Fitting a minibinder to the helical face of a bacterial uridylyltransferase

A helical surface rich in lysine and arginine poses a chemical problem: a binder must cover its hydrophobic patches without burying charges unpaired. Such is this site on bacterial UTP--glucose-1-phosphate uridylyltransferase, the enzyme that makes UDP-glucose. The starting binder, 65 residues long, lays two helices against it. Every structure here is a prediction, and every effect on binding is computed from those structures rather than measured.

Target: MRVRSSEFGIFIPRLRTFLSFRSCDLSRFHTILLFNMILIIPSAGLGTRMKKAAQGVPKELLPVGDRPAIEYAVDEGISAGIENIVIVISKDKEVIKEHFKNFQGPASISFLYQKELLGESDAISYAKEAAAGHAVAVIYPDNIYLPAPGALKRLMAVYSRYNTDMIALNEVTEEISHGLSNSGRVDVSHMQDDVFRIKNFYDKTRERFVLRQKTELRACGIYISGPFIFDYIERSRRVIHDGELTDITVRKMILEDKGMLGCKLPGQVFDIGSPVGYKQCVEYISKYPGREKRFKSALDKVNKAHRKTLKKLSG

Starting binder: GLADAIDEVISVIRENKRDLADARRKGDRRPAKGLLWEIRELQRSLRQLLALKPIEDRHDGRRRR

Predicted complex (target, then binder):
Amino acid sequence: MRVRSSEFGIFIPRLRTFLSFRSCDLSRFHTILLFNMILIIPSAGLGTRMKKAAQGVPKELLPVGDRPAIEYAVDEGISAGIENIVIVISKDKEVIKEHFKNFQGPASISFLYQKELLGESDAISYAKEAAAGHAVAVIYPDNIYLPAPGALKRLMAVYSRYNTDMIALNEVTEEISHGLSNSGRVDVSHMQDDVFRIKNFYDKTRERFVLRQKTELRACGIYISGPFIFDYIERSRRVIHDGELTDITVRKMILEDKGMLGCKLPGQVFDIGSPVGYKQCVEYISKYPGREKRFKSALDKVNKAHRKTLKKLSG
Amino acid sequence: GLADAIDEVISVIRENKRDLADARRKGDRRPAKGLLWEIRELQRSLRQLLALKPIEDRHDGRRRR
Repeated sequence: MRVRSSEFGIFIPRLRTFLSFRSCDLSRFHTILLFNMILIIPSAGLGTRMKKAAQGVPKELLPVGDRPAIEYAVDEGISAGIENIVIVISKDKEVIKEHFKNFQGPASISFLYQKELLGESDAISYAKEAAAGHAVAVIYPDNIYLPAPGALKRLMAVYSRYNTDMIALNEVTEEISHGLSNSGRVDVSHMQDDVFRIKNFYDKTRERFVLRQKTELRACGIYISGPFIFDYIERSRRVIHDGELTDITVRKMILEDKGMLGCKLPGQVFDIGSPVGYKQCVEYISKYPGREKRFKSALDKVNKAHRKTLKKLSG
Repeated sequence: GLADAIDEVISVIRENKRDLADARRKGDRRPAKGLLWEIRELQRSLRQLLALKPIEDRHDGRRRR
């Protein structure tokens, strides 16, 4: 007898089986299935594009509404039920660690130091021990998803269904493209609902993201990868000899060997690593002040209430 | 607990609906799209909380017995 809905309830011995009988909504408890996943926030880069506009403030700490940018990435993790968040910084970004010294959230935040600025994948590799053989989520803190939070929670729900590396896709218009970095171009084919198969990852261009058509799906700096990502990072070191260890090389290797999916997000991802993208992000928020804060507060209360009730019922 | 979360979600849906009406009146298409998406996410959460509430109530009733 096949029990399709029980695929999530059966994976954890008794908890999966128990949940599958009540779990036409197993997604309500997706954090239980993924409770060992960590979130990695690579934050060591120089921020050269924003350095002068930010007047010495790391781009991760630029104000976005009533919060610094990096709190959006942390809040994505918390909203998704991540218990362990790893922020990878450089020595000259100690102010980021200081920002979180009195943090009192449901997730622990730890800091690792990238000793040399050898690229995005090198930064991620520092978290291998913290990942402890489990899948990882990665959010680049200059990728702000609005309305926040909800991007990672959505990706985790889809990832749990397909068990395949998953990257956020965002529909890009001409206006938005002016505020985006020179990366993220992909070829996709539609699978089902908001899920796409990734066919190709393109290298960074020299110039900003220029649309190939009226609108285009673009890969964003929000993704989930199996624990094999660390092996692929080490493999990529052997083929990259004179440049930074970029995420694109690793994504291409994983795509070729294992395949990769994209999840189209209904909101908008802004690139605050660019002055134009930062302005677009702030203008979006300023039209309805307090909106992101109240949405986050409601989601936090939902998650807390869920955890408390589930604990009561299980005991 | 659940009651407090339900009340909070309803309150935020209400605030978002007010802002959505304002965004539509002003022609602010991107904010309107985001406000509507948030309403739908909160409505989904509300349904989940409302489904869980009677289960919790029955559990609490058994403990009083």

Each variant carries one or more substitutions in the binder and is compared with the best design so far.

1. A51E is neither favored nor disfavored by the calculation. The binder's Ala51, in helix 2, has no lasting contact with the target, whereas glutamate forms a salt bridge to the target's Arg28. The binder's Arg44 also comes near the target's Arg154, and these like charges may offset any gain. The starting design is retained.

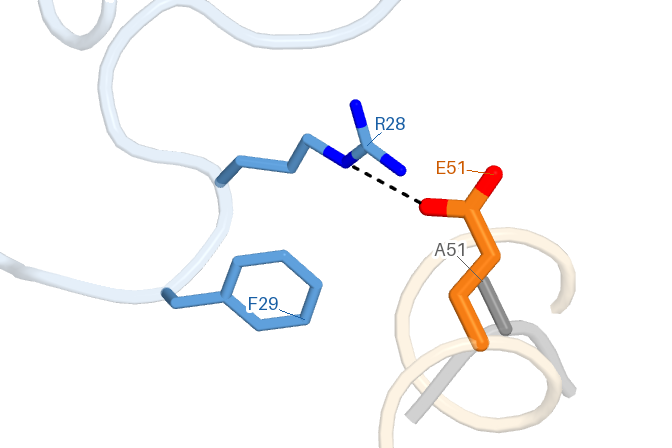
A51E beside the target's Arg28 and Phe29, with the old side chain in gray, the new one in orange and target residues in blue. Here and below, any dashes link polar atoms that lie close in one sampled model; the text goes by what most predictions agree on, which may be fewer bonds.

2. E41D is strongly favored by the calculation. In helix 2, the binder's Glu41 rests against the target's Phe295; aspartate keeps that contact, touches Pro147 and forms a salt bridge with Arg154. The binder's Trp37 leaves Phe295, but its Arg30 gains a salt bridge to the target's Glu283 and its Lys33 meets the target's Tyr284. The new charge pairs probably account for much of the improvement. This becomes the best design so far.

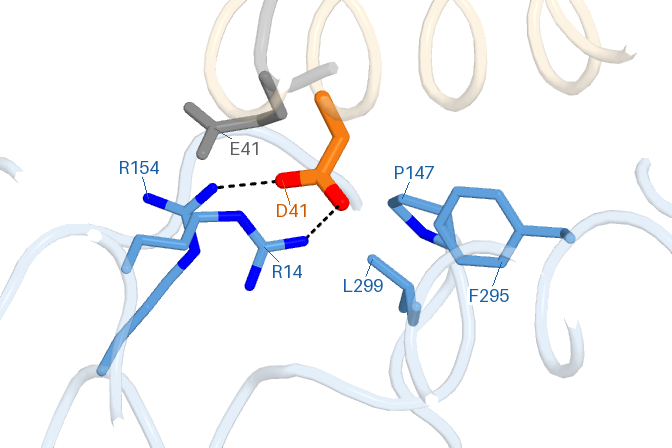
E41D with the target's Pro147, Arg154 and Phe295.

3. With S45N, the calculation strongly disfavors the design. Serine and asparagine at this helix 2 position both touch the target's Val302, but the binder moves, and its Arg30 loses the target's Glu283 and Tyr284. A polar amide may sit poorly beside valine, though the local contacts do not explain the movement. Ser45 stays.

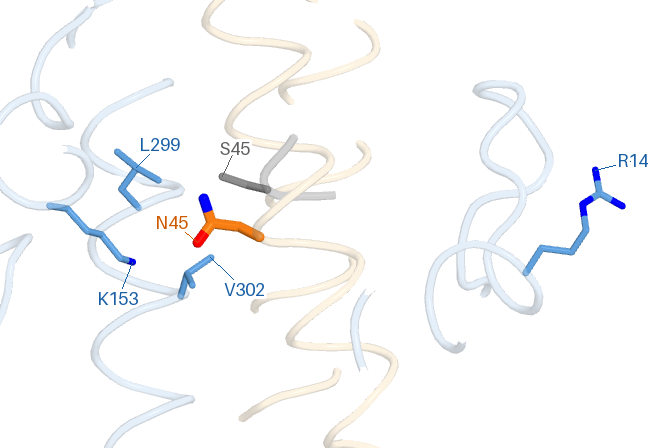
S45N near the target's Leu299 and Val302.

4. D19Y, A23G, D28E and E56Q together are heavily disfavored. In the binder's helix 1, Tyr19 touches the target's Tyr288 and Arg291 and hydrogen-bonds to Arg294, but cannot reproduce the salt bridge Asp19 made there. Gly23 gives up alanine's packing and backbone hydrogen bond with the target's Tyr288. Glu28, in the binder's loop, loses the salt bridge to the target's Lys287, while neutral Gln56 in helix 2 only grazes the target's Thr309 and Lys312, formerly hydrogen-bond and salt-bridge partners. The binder settles differently. Lost charge pairing is a plausible cause, but no single substitution can be blamed, and none is kept.

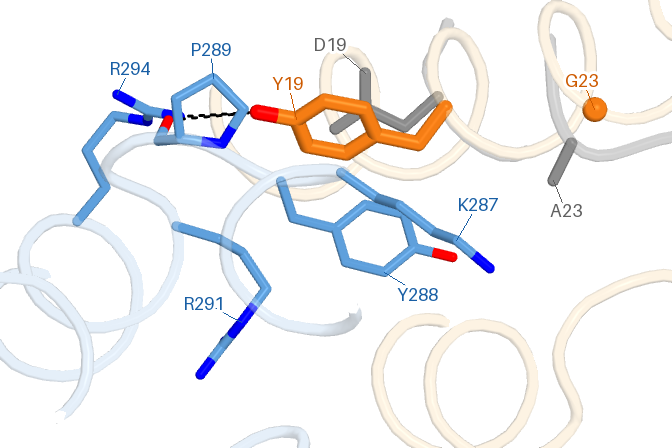
D19Y and A23G near the target's Tyr288, Arg291 and Arg294, with the old binder laid onto the new pose.

5. R30A, W37R, D41T and S45T, all in helix 2, give a variant that the calculation strongly disfavors. The binder's Ala30 cannot form arginine's salt bridges to the target's Glu175 and Glu283. Its Trp37 had lain among the target's Leu146, Pro147, Gly267, Gln268, Phe270 and Tyr284; arginine reaches only Pro266. Thr41 keeps the target's Phe295 but loses Pro147 and the Arg154 salt bridge, while Thr45 still touches the target's Val302. Aromatic packing and charge pairing disappear together, so their costs cannot be separated. The set is dropped.

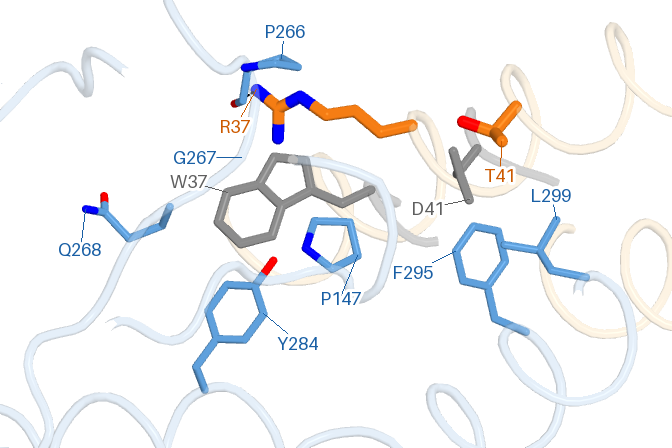
W37R and D41T among the target's Pro147, Pro266, Tyr284 and Phe295.

6. K33N is also strongly disfavored. The binder's Lys33, in helix 2, lies against the target's Tyr284, whereas the shorter asparagine touches Pro266. The binder's Trp37 loses the target's Leu146 and Pro147, and its Asp41 loses the salt bridge to the target's Arg154. Lysine's long hydrocarbon stem may steady this whole region by leaning on the tyrosine ring. Lys33 remains.

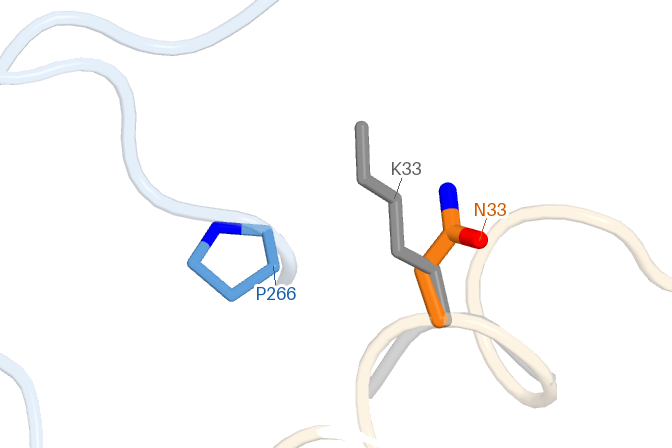
K33N and the target's Pro266, with the old binder laid onto the new pose.

7. For L52F, the computed outcome is sharply unfavorable. The binder's Leu52, in helix 2, sits against the target's Thr309. With phenylalanine, the complex cannot be modelled reliably, so there are no new contacts to interpret. A rigid ring may simply not fit where leucine does. Leu52 is retained.

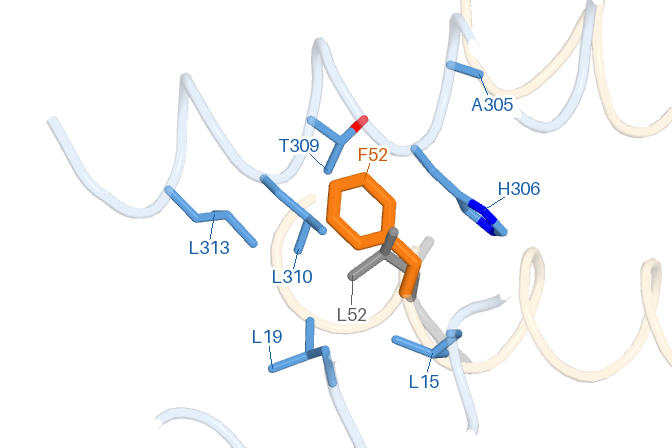
L52F near the target's His306, Thr309 and Leu313, with the variant laid onto the earlier design's pose.

8. N16A, K17R, D41E and S45H are together favored by the calculation. In helix 1, the binder's Ala16 gives up asparagine's hydrogen bond to the target's Arg294, and position 17 makes no stable contact before or after. In helix 2, the restored Glu41 keeps aspartate's contacts with the target's Pro147, Phe295 and Arg154, suggesting that the salt bridge matters more than side-chain length. His45 covers the target's Leu299 as well as Val302; its flat ring may suit these aliphatic groups better than asparagine's amide did. The binder's Asp19 gains a backbone hydrogen bond with the target's Tyr288, while its Gly34 and Glu38 lose some contact with the target's Arg291. No substitution can be credited alone, and all four pass into the new best design so far.

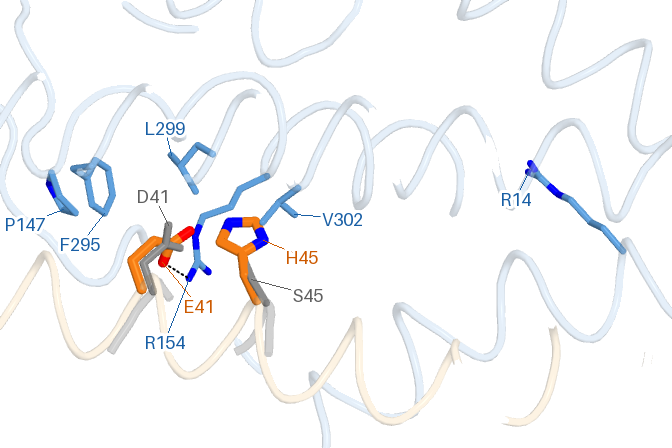
D41E and S45H with the target's Arg154, Phe295, Leu299 and Val302.

9. D22G is disfavored by a wide margin. The binder's Asp22, in helix 1, touches and hydrogen-bonds to the target's Tyr288; glycine does neither. The binder slips, its Asp19 and Ala23 lose their backbone hydrogen bonds with that tyrosine, and its Arg30 parts from the target's Glu175. Asp22 appears to secure a wider network, although glycine's flexibility could also weaken the helix. Aspartate stays.

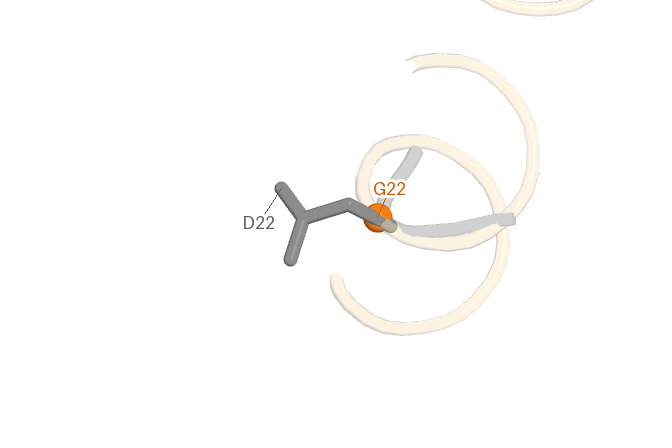
D22G, with the old binder laid onto the new pose and no target residue near enough to draw.

10. D19E preserves the charge, and the calculation strongly disfavors it. The binder's Asp19 engages both the target's Tyr288 and Arg294, but with glutamate no trustworthy placement of the binder emerges. Since tyrosine here also belonged to a disfavored variant, this position may need both a negative charge and a short reach. Asp19 is kept.

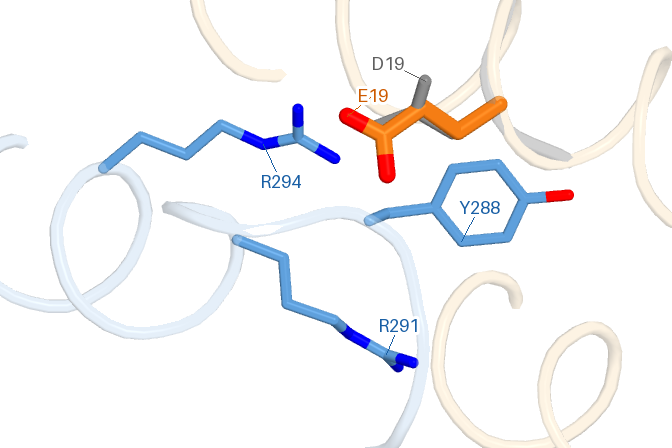
D19E beside the target's Tyr288, Arg291 and Arg294, with the variant laid onto the earlier design's pose.

11. R63E leaves the computed result essentially unchanged. The binder's Arg63, at the end of helix 2, only brushes the target's Lys312, and glutamate forms no lasting contact. Reversing a charge probably matters little so near the edge of the interface. The substitution is not carried forward.

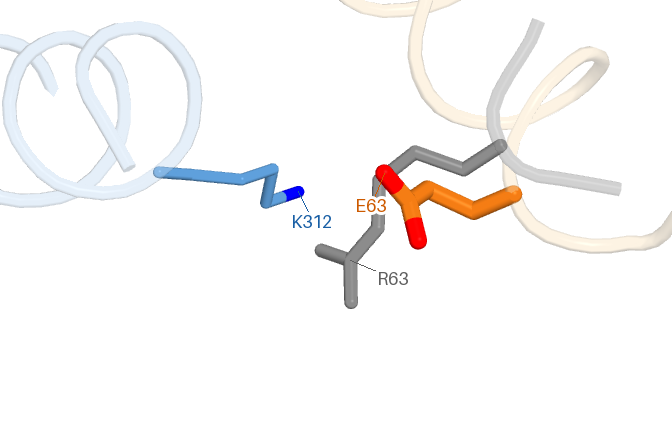
R63E and the target's Lys312.

12. L2R, V12D, A51F and L52F in combination are strongly disfavored, and give no dependable model of the complex. In helix 1, charges replace the binder's Leu2, which touched the target's Ala305 and Thr309, and its Val12, which touched the target's Arg294 and Ala298. Position 51 had no regular partner. Because L52F alone had the same effect, it may suffice to explain this result, and the other substitutions cannot be judged. All are discarded.

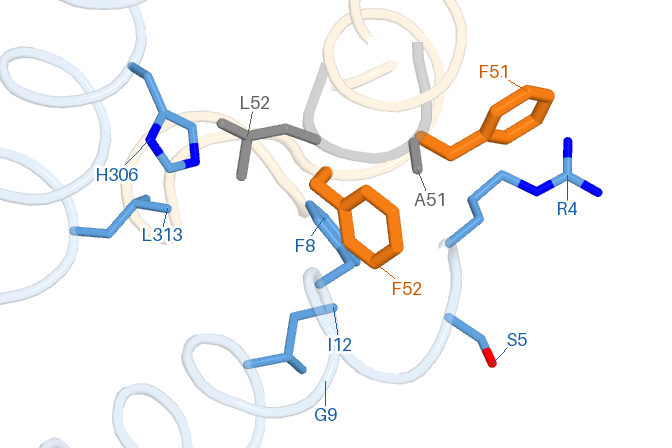
L52F and A51F near the target's Phe8, His306 and Leu313, with the variant laid onto the earlier design's pose.

13. E15D, D22E, R30P and A51I make a variant that is heavily disfavored. The binder's Asp15, in helix 1, still touches the target's Arg294 but loses glutamate's salt bridge. Glu22 no longer hydrogen-bonds to the target's Tyr288. Pro30 forfeits the salt bridges to the target's Glu175 and Glu283, and Ile51, like alanine, finds no partner. The losses at positions 22 and 30 echo earlier variants, though their shares are unknown. The best design so far stands.

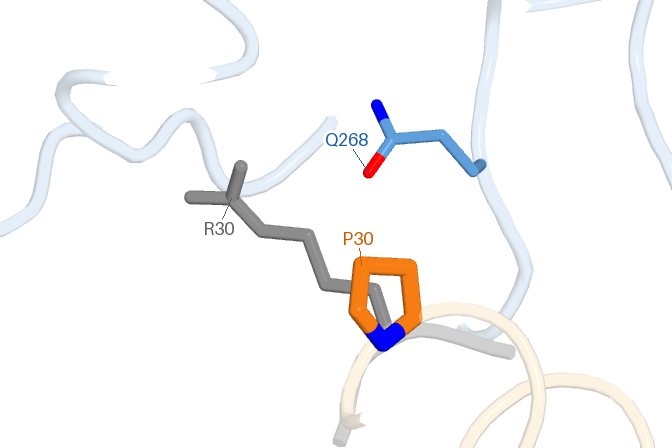
R30P and the target's Gln268, with the old binder laid onto the new pose.

14. A5R is strongly disfavored by the calculation. The binder's Ala5, in helix 1, fits against the target's Lys301. With arginine, the binder is repositioned and this residue meets the target's Tyr284 instead. The binder's Leu2 loses the target's Ala305 and Thr309, and its Glu8 loses the target's Ala298. A large cation beside a lysine probably brings both crowding and repulsion. Ala5 remains.

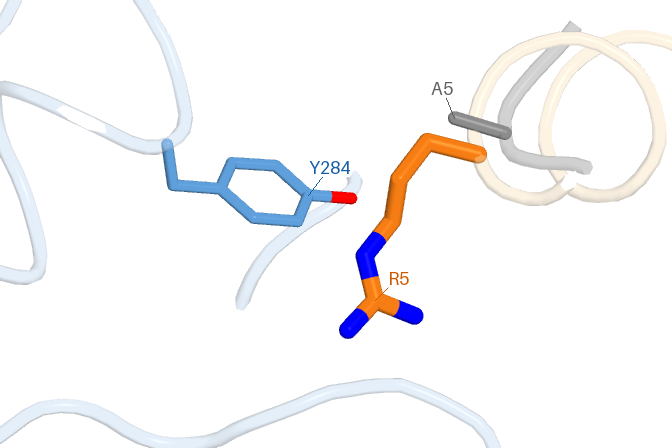
A5R and the target's Tyr284, with the old binder laid onto the new pose.

The best design overall is variant 8, which has a confidently predicted interface and is strongly favored over the start. Position 41 has returned to glutamate, so the net substitutions are N16A, K17R and S45H.

Final binder: GLADAIDEVISVIREARRDLADARRKGDRRPAKGLLWEIRELQRHLRQLLALKPIEDRHDGRRRR

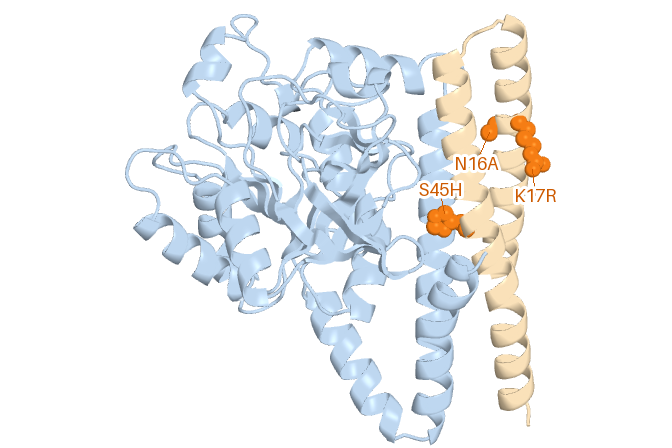
The final complex, with the target in pale blue, the binder in pale orange and side chains that differ from the start as orange spheres.

For this target, the predictions favor precisely placed charges around close packing. In the binder's helix 1, they favor small Ala5 against the target's Lys301, short acidic Asp19 and Asp22 at its Tyr288, and Glu15 joining Asp19 at its Arg294. In helix 2, they favor long, basic Lys33 against the target's Tyr284, an acid at position 41 paired with its Arg154, and leucine at position 52 against its Thr309.

Evidence from combined substitutions is less direct, but supports the binder's Arg30 between the target's Glu175 and Glu283, aromatic Trp37 near its Pro147 and Phe270, His45 over its Leu299 and Val302, and Glu56 paired with its Lys312. The predictions argue against arginine at binder position 5, glutamate at 19, glycine at 22, asparagine at 33 or 45, and phenylalanine at 52. Adding acids at peripheral positions 51 and 63 brings no predicted benefit.